# Designing a minibinder against a Streptomyces phosphopantetheine-binding protein

The target is a phosphopantetheine-binding protein from Streptomyces, or possibly one domain of it.

Target sequence: MTGGTPDIGRMWDGRFEEVLRRHLPAGDSVELRADHELSKLGLDSLEIIRLLLDMEESYAIAFPDERLTGETFQTVASLWAALCEVVAEQTVDG

Starting binder sequence: SEEERIREIVEELRREAAGQEDPVVREFLERLIEALERGDFEGVERVFEEYFSNEEAKRRIERWFENPFNFIIFVEIYRIFLRRRRR

Predicted structure:
């Protein structure tokens, strides 16, 4: 499914988008879709690691080892979903 | 400690390099080990960038990363490296 919908109802928030776009060769000129493969957006494995660390810093989290898989970094949506789950696990104040 | 973790990573990289059949990947690992042992984290980044700027070397290293254990080692190296860069 392509992500051609307006920003209202977009799956991810603005912080995620800002951090992701810093790592894209196209920067602000590409329309991001949930099903966009990160590799086809121009990210190689080194840049994916740099992106991961920027997400960890921005959200004050650390991805557990079991989430460091090809599935997590396959698409925009898969990265967002994994990030949300980790944030929920690590930032819940009791 | 961070120094203990670096020693553990170097030991793991030595075992990987000793068993590595691909000479490009083996050389990459050996260069990383040398930089890590010197505490030369700018050198670590130069090694990463050197090998990833060559398309054939990049493909061989990325194939090695298909094993999640290898990817995790790489993430840990980079976590240490980036923490030291953020002053």
């Amino acid at each position: 499914m392509t992500g051609g919908t307006p920003d209202i109802g977009r799956m991810w928030d603005g912080r995620f988008e800002e951090v992701l776009r810093r790592h894209l060769p196209a920067g602000d000129s590409v329309e991001l879709r949930a099903d966009h493969e990160l590799s086809k957006l121009g990210l190689d494995s080194l840049e994916i690691i740099r992106l991961l660390l920027d997400m960890e810093e921005s959200y004050a989290i650390a991805f557990p080892d079991e989430r460091l898989t090809g599935e997590t970094f396959q698409t925009v949506a898969s990265l967002w979903a994994a990030l949300c789950e980790v944030v929920a696990e690590q930032t819940v104040d009791g | 400690s961070e120094e203990e973790r670096i020693r553990e990573i170097v030991e793991e990289l030595r075992r990987e390099a000793a068993g590595q059949e691909d000479p490009v990947v083996r050389e990459f690992l050996e260069r990383l080990i040398e930089a890590l042992e010197r505490g030369d984290f700018e050198g670590v980044e130069r090694v990463f960038e050197e090998y990833f700027s060559n398309e054939e070397a990049k493909r061989r290293i990325e194939r090695w990363f298909e094993n999640p254990f290898n990817f995790i080692i790489f993430v840990e190296i980079y976590r240490i490296f980036l923490r030291r860069r953020r002053r």

Every structure here is a prediction, and every effect on binding is judged from those models rather than measured.

## Round 1: I72Y

Ile72, in the binder's fifth helix, rests against the target's Asp65 and Leu68. With tyrosine there, the design ranks lower than the starting sequence, which remains the parent. Tyr72 keeps both neighbors and adds a hydrogen bond to the Asp65 backbone, so the contacts do not explain the decline. A compact, nonpolar side chain may simply fit better.

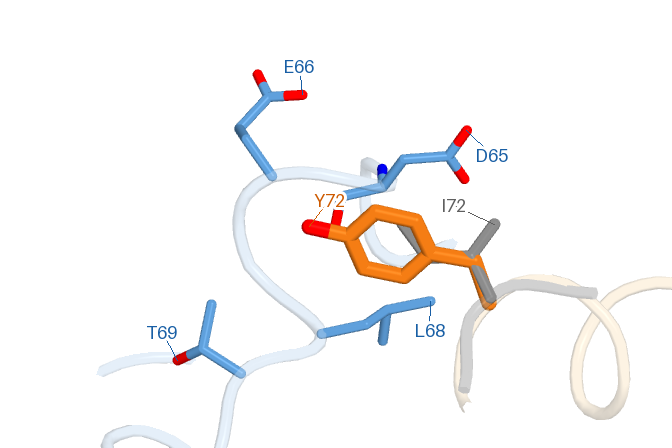
The I72Y swap beside target Asp65, Glu66, Leu68 and Thr69, with the old side chain gray, the new one orange and the target's residues blue. Throughout, dashed lines are the polar contacts of just the one model drawn; the discussion ignores those that don't recur across predictions.

## Round 2: F71V

Next door, binder Phe71 lies against a hydrophobic cluster formed by the target's Ile49, Leu68 and Phe73. Valine is predicted to bind far worse and is dropped. It only grazes Leu68 and loses the other partners. Although it is also hydrophobic, it seems too short to span the surface that the ring covers.

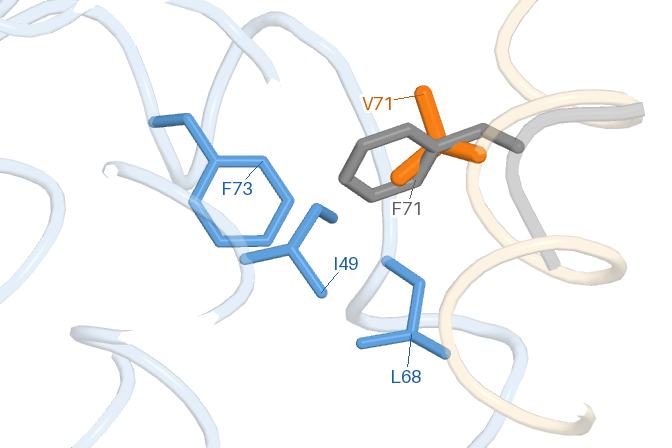
F71V with target Ile49, Leu68 and Phe73.

## Round 3: Y78I

Farther along the fifth helix, binder Tyr78 covers Leu46, Ile49 and Leu53, which share one face of a target helix. The isoleucine variant ranks far below the parent sequence. Ile78 still reaches Ile49 and Leu53 but not Leu46, and the salt bridge from binder Glu45 to target Arg50 disappears. Tyrosine's long, polar-tipped ring may help to seat this whole region.

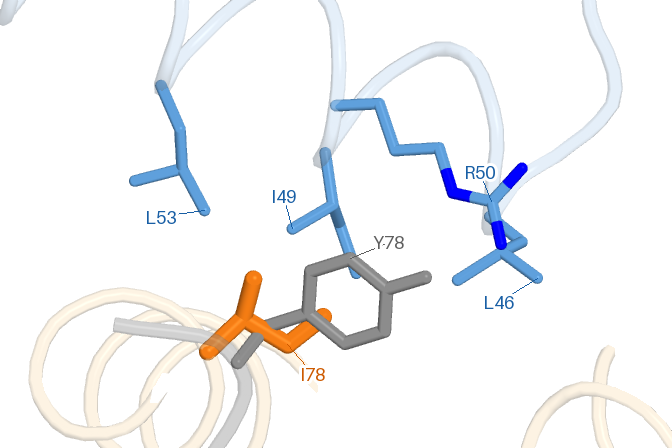
Y78I against target Leu46, Ile49, Arg50 and Leu53.

## Round 4: F65R

Phe65, in the binder's fourth helix, leans on the target's Ser45. Replacing it with arginine is predicted to be very harmful, so phenylalanine stays. Arg65 keeps the contact and even hydrogen-bonds to the serine. That bond probably cannot repay the cost of trading a rigid, nonpolar ring for a flexible, charged chain.

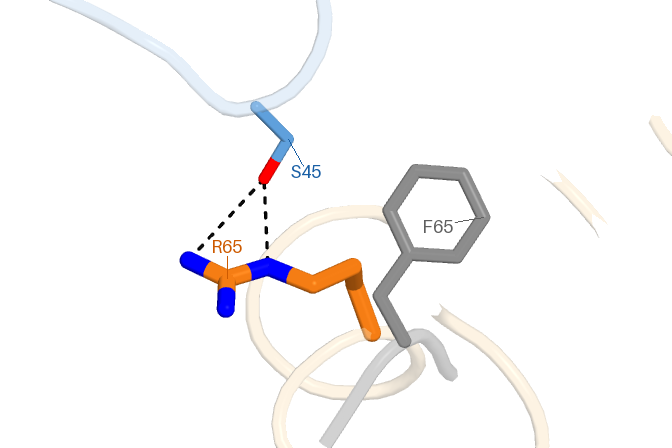
F65R next to target Ser45.

## Round 5: E76L

Binder Glu76, in the fifth helix, sits close to the target's Asp65, where the like charges should repel. Leucine in its place ranks much lower and is not kept. Leu76 removes the repulsion but only brushes Asp65, and the contacts offer no clear explanation. Perhaps the position is exposed enough to prefer a polar residue.

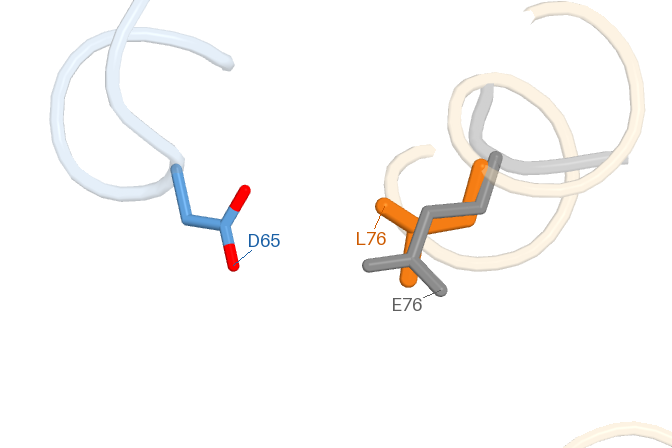
E76L near target Asp65.

## Round 6: E62Y

From the fourth helix, binder Glu62 nestles against the target's Ser45 and hydrogen-bonds to both its side chain and its backbone. The model predicts much worse binding with tyrosine, and the swap is discarded.

Tyr62 touches target Asp44 and Ser45, bonding to Asp44 and the serine backbone, but the bond to the serine side chain is gone. Binder Glu49 also loses its salt bridge to target Arg50, and binder Lys58 no longer lies snugly against Asp44. A carboxylate can accept hydrogen bonds from a hydroxyl and a backbone amide at once, which the bulkier phenol probably cannot imitate.

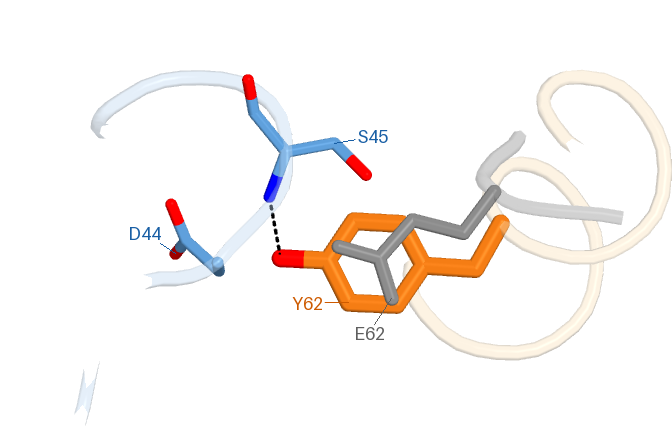
E62Y with target Asp44 and Ser45.

## Round 7: F52M

Phe52, in the binder's third helix, contacts the target's Asp44, Ser45 and Leu46, where a loop runs into a helix. Methionine ranks far higher, and this design becomes the parent sequence.

Met52 touches only Asp44, while binder Phe48 now reaches target Ile49. The swapped residue thus touches less of the target than before. A slim, flexible side chain may let the neighboring residues settle more closely than the ring allows.

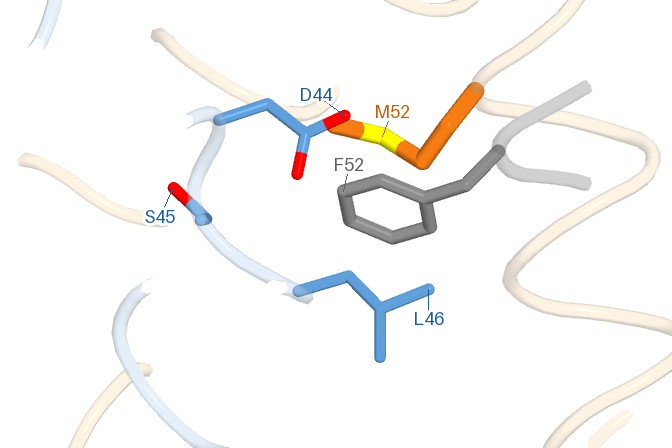
F52M beside target Asp44, Ser45 and Leu46.

## Round 8: E62L

In the new parent, binder Glu62 keeps its hydrogen bonds to target Ser45 but also lies near the like charge of target Asp44. A swap to leucine is predicted to be strongly harmful and is set aside.

Leu62 touches Asp44 and cannot bond to the serine. The binder also shifts: its Glu45 and Glu49 let go of target Arg50, its Val75 replaces Phe48 against target Ile49, and its Glu76 approaches target Asp65. The serine bonds appear to hold the binder in register, and to be worth more than relief from the nearby charge.

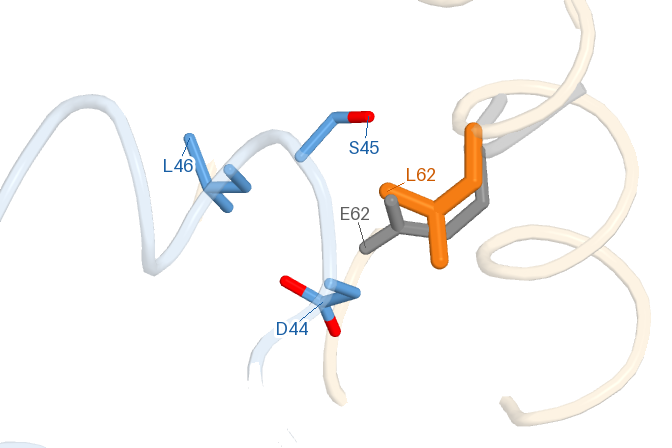
E62L with target Asp44, Ser45 and Leu46, the old binder laid onto the new pose.

## Round 9: E45D

Glu45, in the binder's third helix, forms a salt bridge with the target's Arg50. Shortening it to aspartate is predicted to be helpful, and the swap joins F52M in the parent sequence. Asp45 preserves the bridge, and binder Glu49 gains a contact with target Leu46. The shorter acid may draw the helix closer, or have less freedom to lose on pairing.

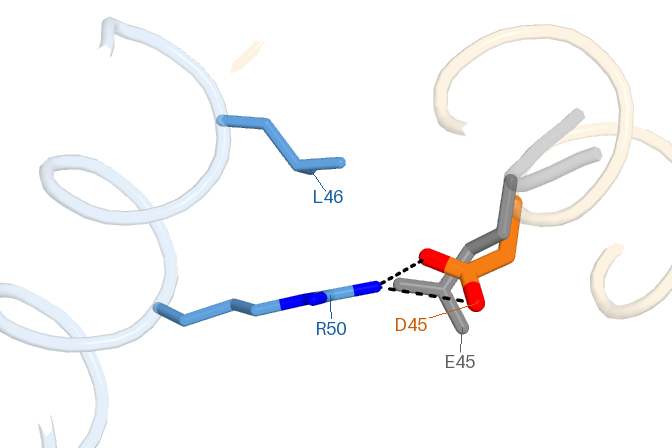
E45D with target Leu46 and Arg50.

## Round 10: R86H

Arg86, at the end of the binder's fifth helix, has no lasting contact with the target. Histidine ranks about level with it, so the parent sequence is unchanged. His86 touches and hydrogen-bonds to target Glu57, but at this edge of the interface water probably competes well for such a bond.

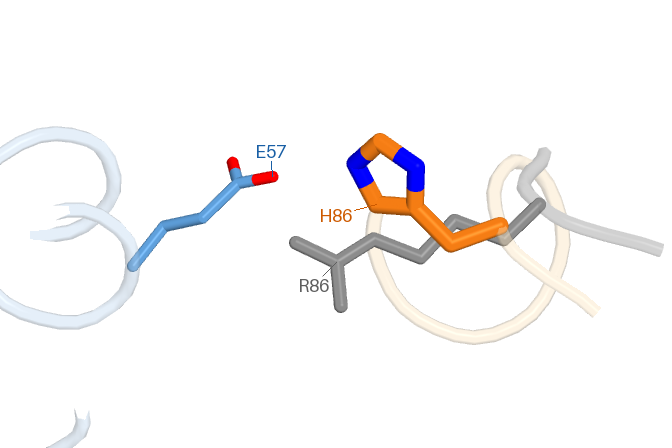
R86H near target Glu57.

## Round 11: F65M

Methionine now replaces binder Phe65, the ring that rests on target Ser45. The design ranks lower, and the parent sequence stands. Met65 touches the same serine, so no lost partner accounts for the result. Together with the arginine variant, it suggests that a flat, rigid side chain serves better here than a flexible one.

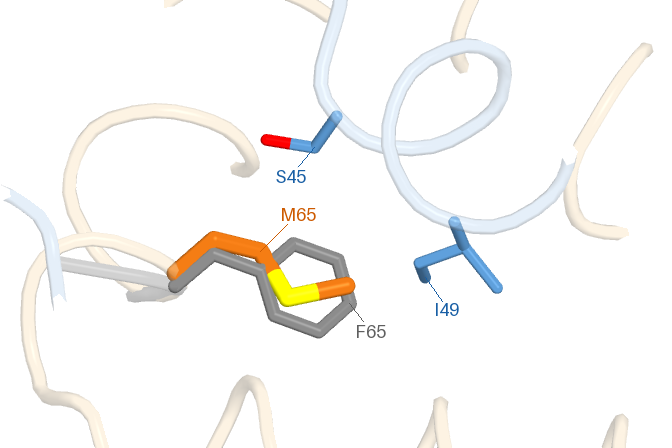
F65M with target Ser45 and Ile49.

## Round 12: M52L

Binder Met52, which touches target Asp44, is changed to leucine. Predicted binding is worse, so methionine is retained. Leu52 on the binder meets target Leu46 instead of Asp44, while binder Glu49 loses Leu46 and binder Tyr78 loses target Leu53. Like phenylalanine, leucine branches close to the backbone, and it may crowd Leu46 where unbranched methionine leaves room.

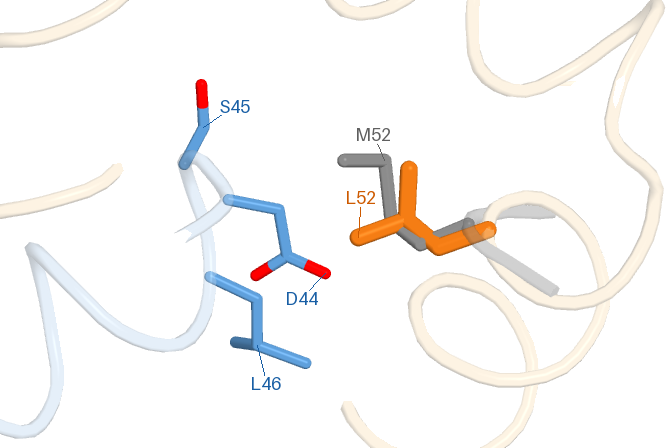
M52L beside target Asp44, Ser45 and Leu46.

## Round 13: Y78M

This swap puts methionine in place of binder Tyr78, which spans target Leu46, Ile49 and Leu53. It ranks far lower than the parent sequence and goes no further.

Met78 holds on to Ile49 alone. The binder's Met52 picks up Leu46, and its Phe74 and Val75 pick up Ile49. However, binder Asp45 loses target Arg50, Phe48 loses Ile49 and Glu49 loses Leu46. Hydrophobic character alone seems insufficient to hold the interface in its former arrangement.

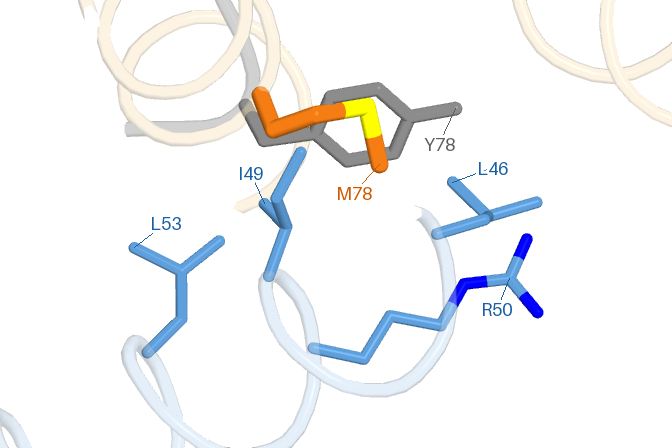
Y78M against target Leu46, Ile49, Arg50 and Leu53.

## Round 14: I72N

Asparagine is tried at binder Ile72, the neighbor of target Asp65 and Leu68. The swap is predicted to be harmful and is not adopted. Asn72 stays against Leu68 and trades its close fit with Asp65 for a hydrogen bond to that residue's backbone. Tyrosine makes such a bond too and also falls short, so nonpolar fit seems to matter more here.

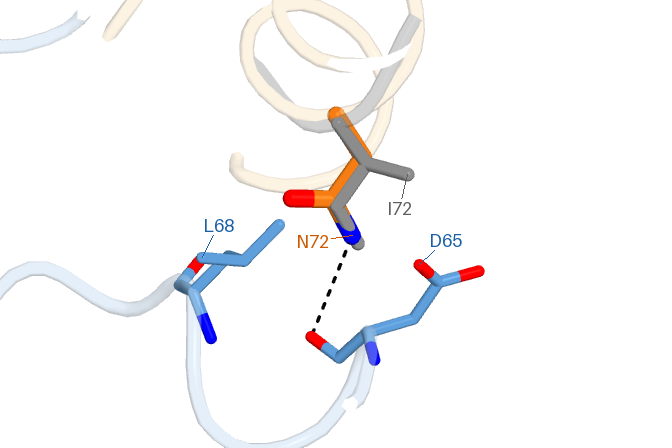
I72N with target Asp65 and Leu68.

## Round 15: Y78F

Phenylalanine removes only the hydroxyl from binder Tyr78, leaving the ring that covers target Leu46, Ile49 and Leu53. The design is predicted to bind far worse, and tyrosine stays.

Phe78 keeps all of those partners, but binder Phe48 slips off target Ile49 and binder Glu49 off target Leu46. The hydroxyl evidently matters, although it makes no identified hydrogen bond to the target. It may help to position the binder's third helix, which loses contacts with every replacement tried here.

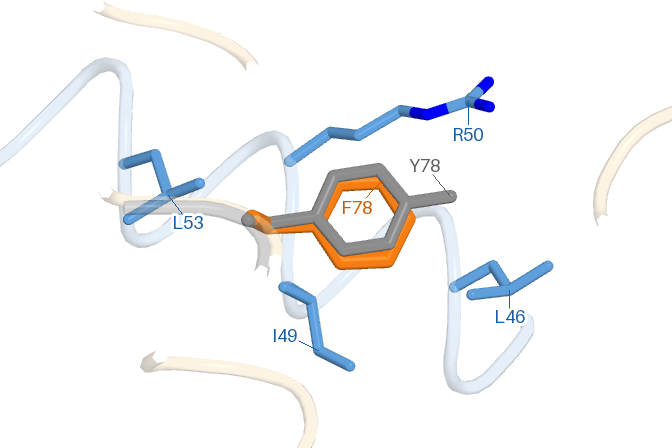
Y78F against target Leu46, Ile49, Arg50 and Leu53.

## Round 16: F48S

Phe48, in the binder's third helix, touches the target's Leu46 and Ile49. Cutting it down to serine is predicted to be harmless, though no improvement, and the parent sequence is kept. Ser48 still meets Leu46, while binder Phe74 and Val75 move onto Ile49. Those neighbors plausibly make up for the missing ring.

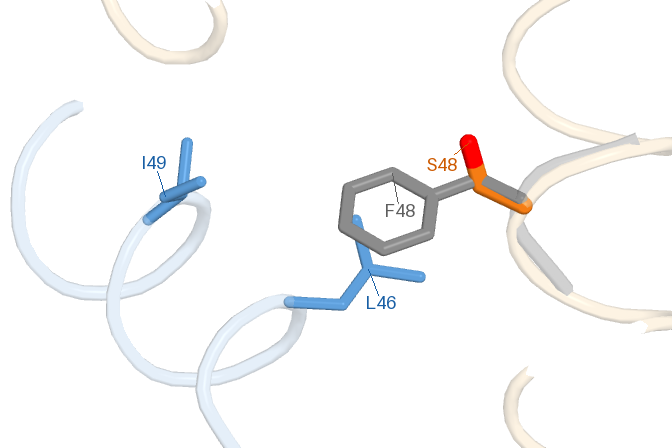
F48S with target Leu46 and Ile49.

## Round 17: F48L

The same binder ring, Phe48, is now exchanged for leucine beside target Leu46 and Ile49. This variant ranks below the parent sequence and is dropped. Leu48 keeps Leu46 and loses Ile49, and no neighbor steps in. Leucine may be too short to do the ring's job, yet too bulky to permit the rearrangement seen with serine.

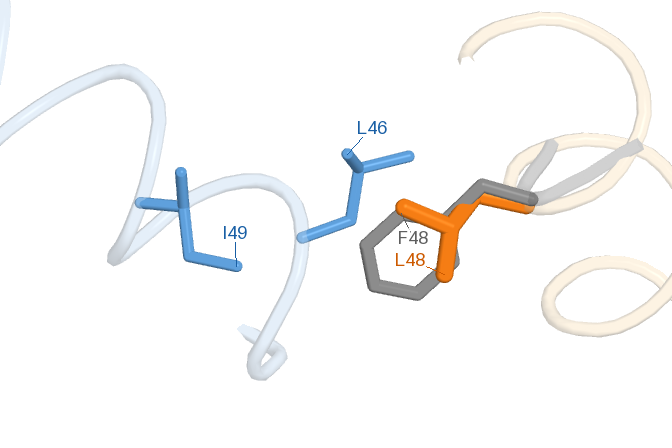
F48L with target Leu46 and Ile49.

## Round 18: R86K

Binder Arg86, still without a steady partner on the target, becomes lysine. The ranking hardly moves, and arginine remains. Lys86 forms a salt bridge with target Glu57, but as with histidine, a polar contact on the rim appears to add little.

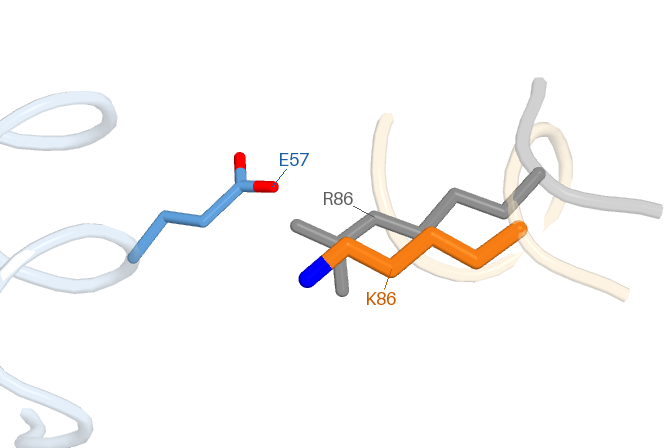
R86K near target Glu57.

## The final design, with F52M and E45D

The best design carries F52M and E45D, both in the third helix. It ranks far higher than the starting sequence, and its interface is predicted with confidence.

Final binder sequence: SEEERIREIVEELRREAAGQEDPVVREFLERLIEALERGDFEGVDRVFEEYMSNEEAKRRIERWFENPFNFIIFVEIYRIFLRRRRR

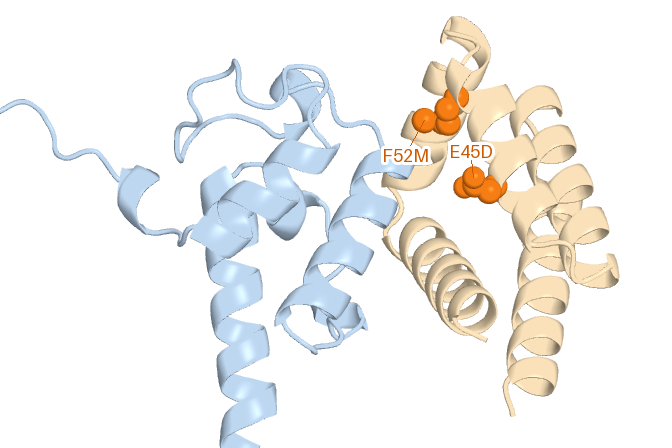
The final complex, with the target pale blue, the binder pale orange and the side chains that differ from the start as orange spheres.

## What this target wants from a binder

The predictions favor broad coverage of the target's hydrophobic face by the binder's fifth helix. Position 71 needs a large side chain such as phenylalanine over target Ile48, Ile49, Leu68 and Phe73. Position 78 calls for tyrosine, hydroxyl included, over target Leu46, Ile49 and Leu53, and position 72 does best with isoleucine beside target Leu68. Binder Val75 and Leu82 extend this surface, and binder Arg79 pairs with target Glu56 and the Phe63 backbone, though these positions are untested.

Around the target's Asp44 and Ser45, the models prefer a binder with glutamate at 62 to bond to the serine, phenylalanine at 65 and flexible methionine at 52, with Lys58 pairing with Asp44. Target Arg50 is met by acids at binder positions 45 and 49, and aspartate is preferred at 45. Binder position 86 is tolerant, while position 48 accepts phenylalanine or serine more readily than leucine.

The predictions argue against shrinking the binder's aromatic anchors at 71 and 78, against trading a well-fitted nonpolar residue for an extra hydrogen bond, and against replacing Glu62 or Glu76 with leucine merely because a like charge lies nearby.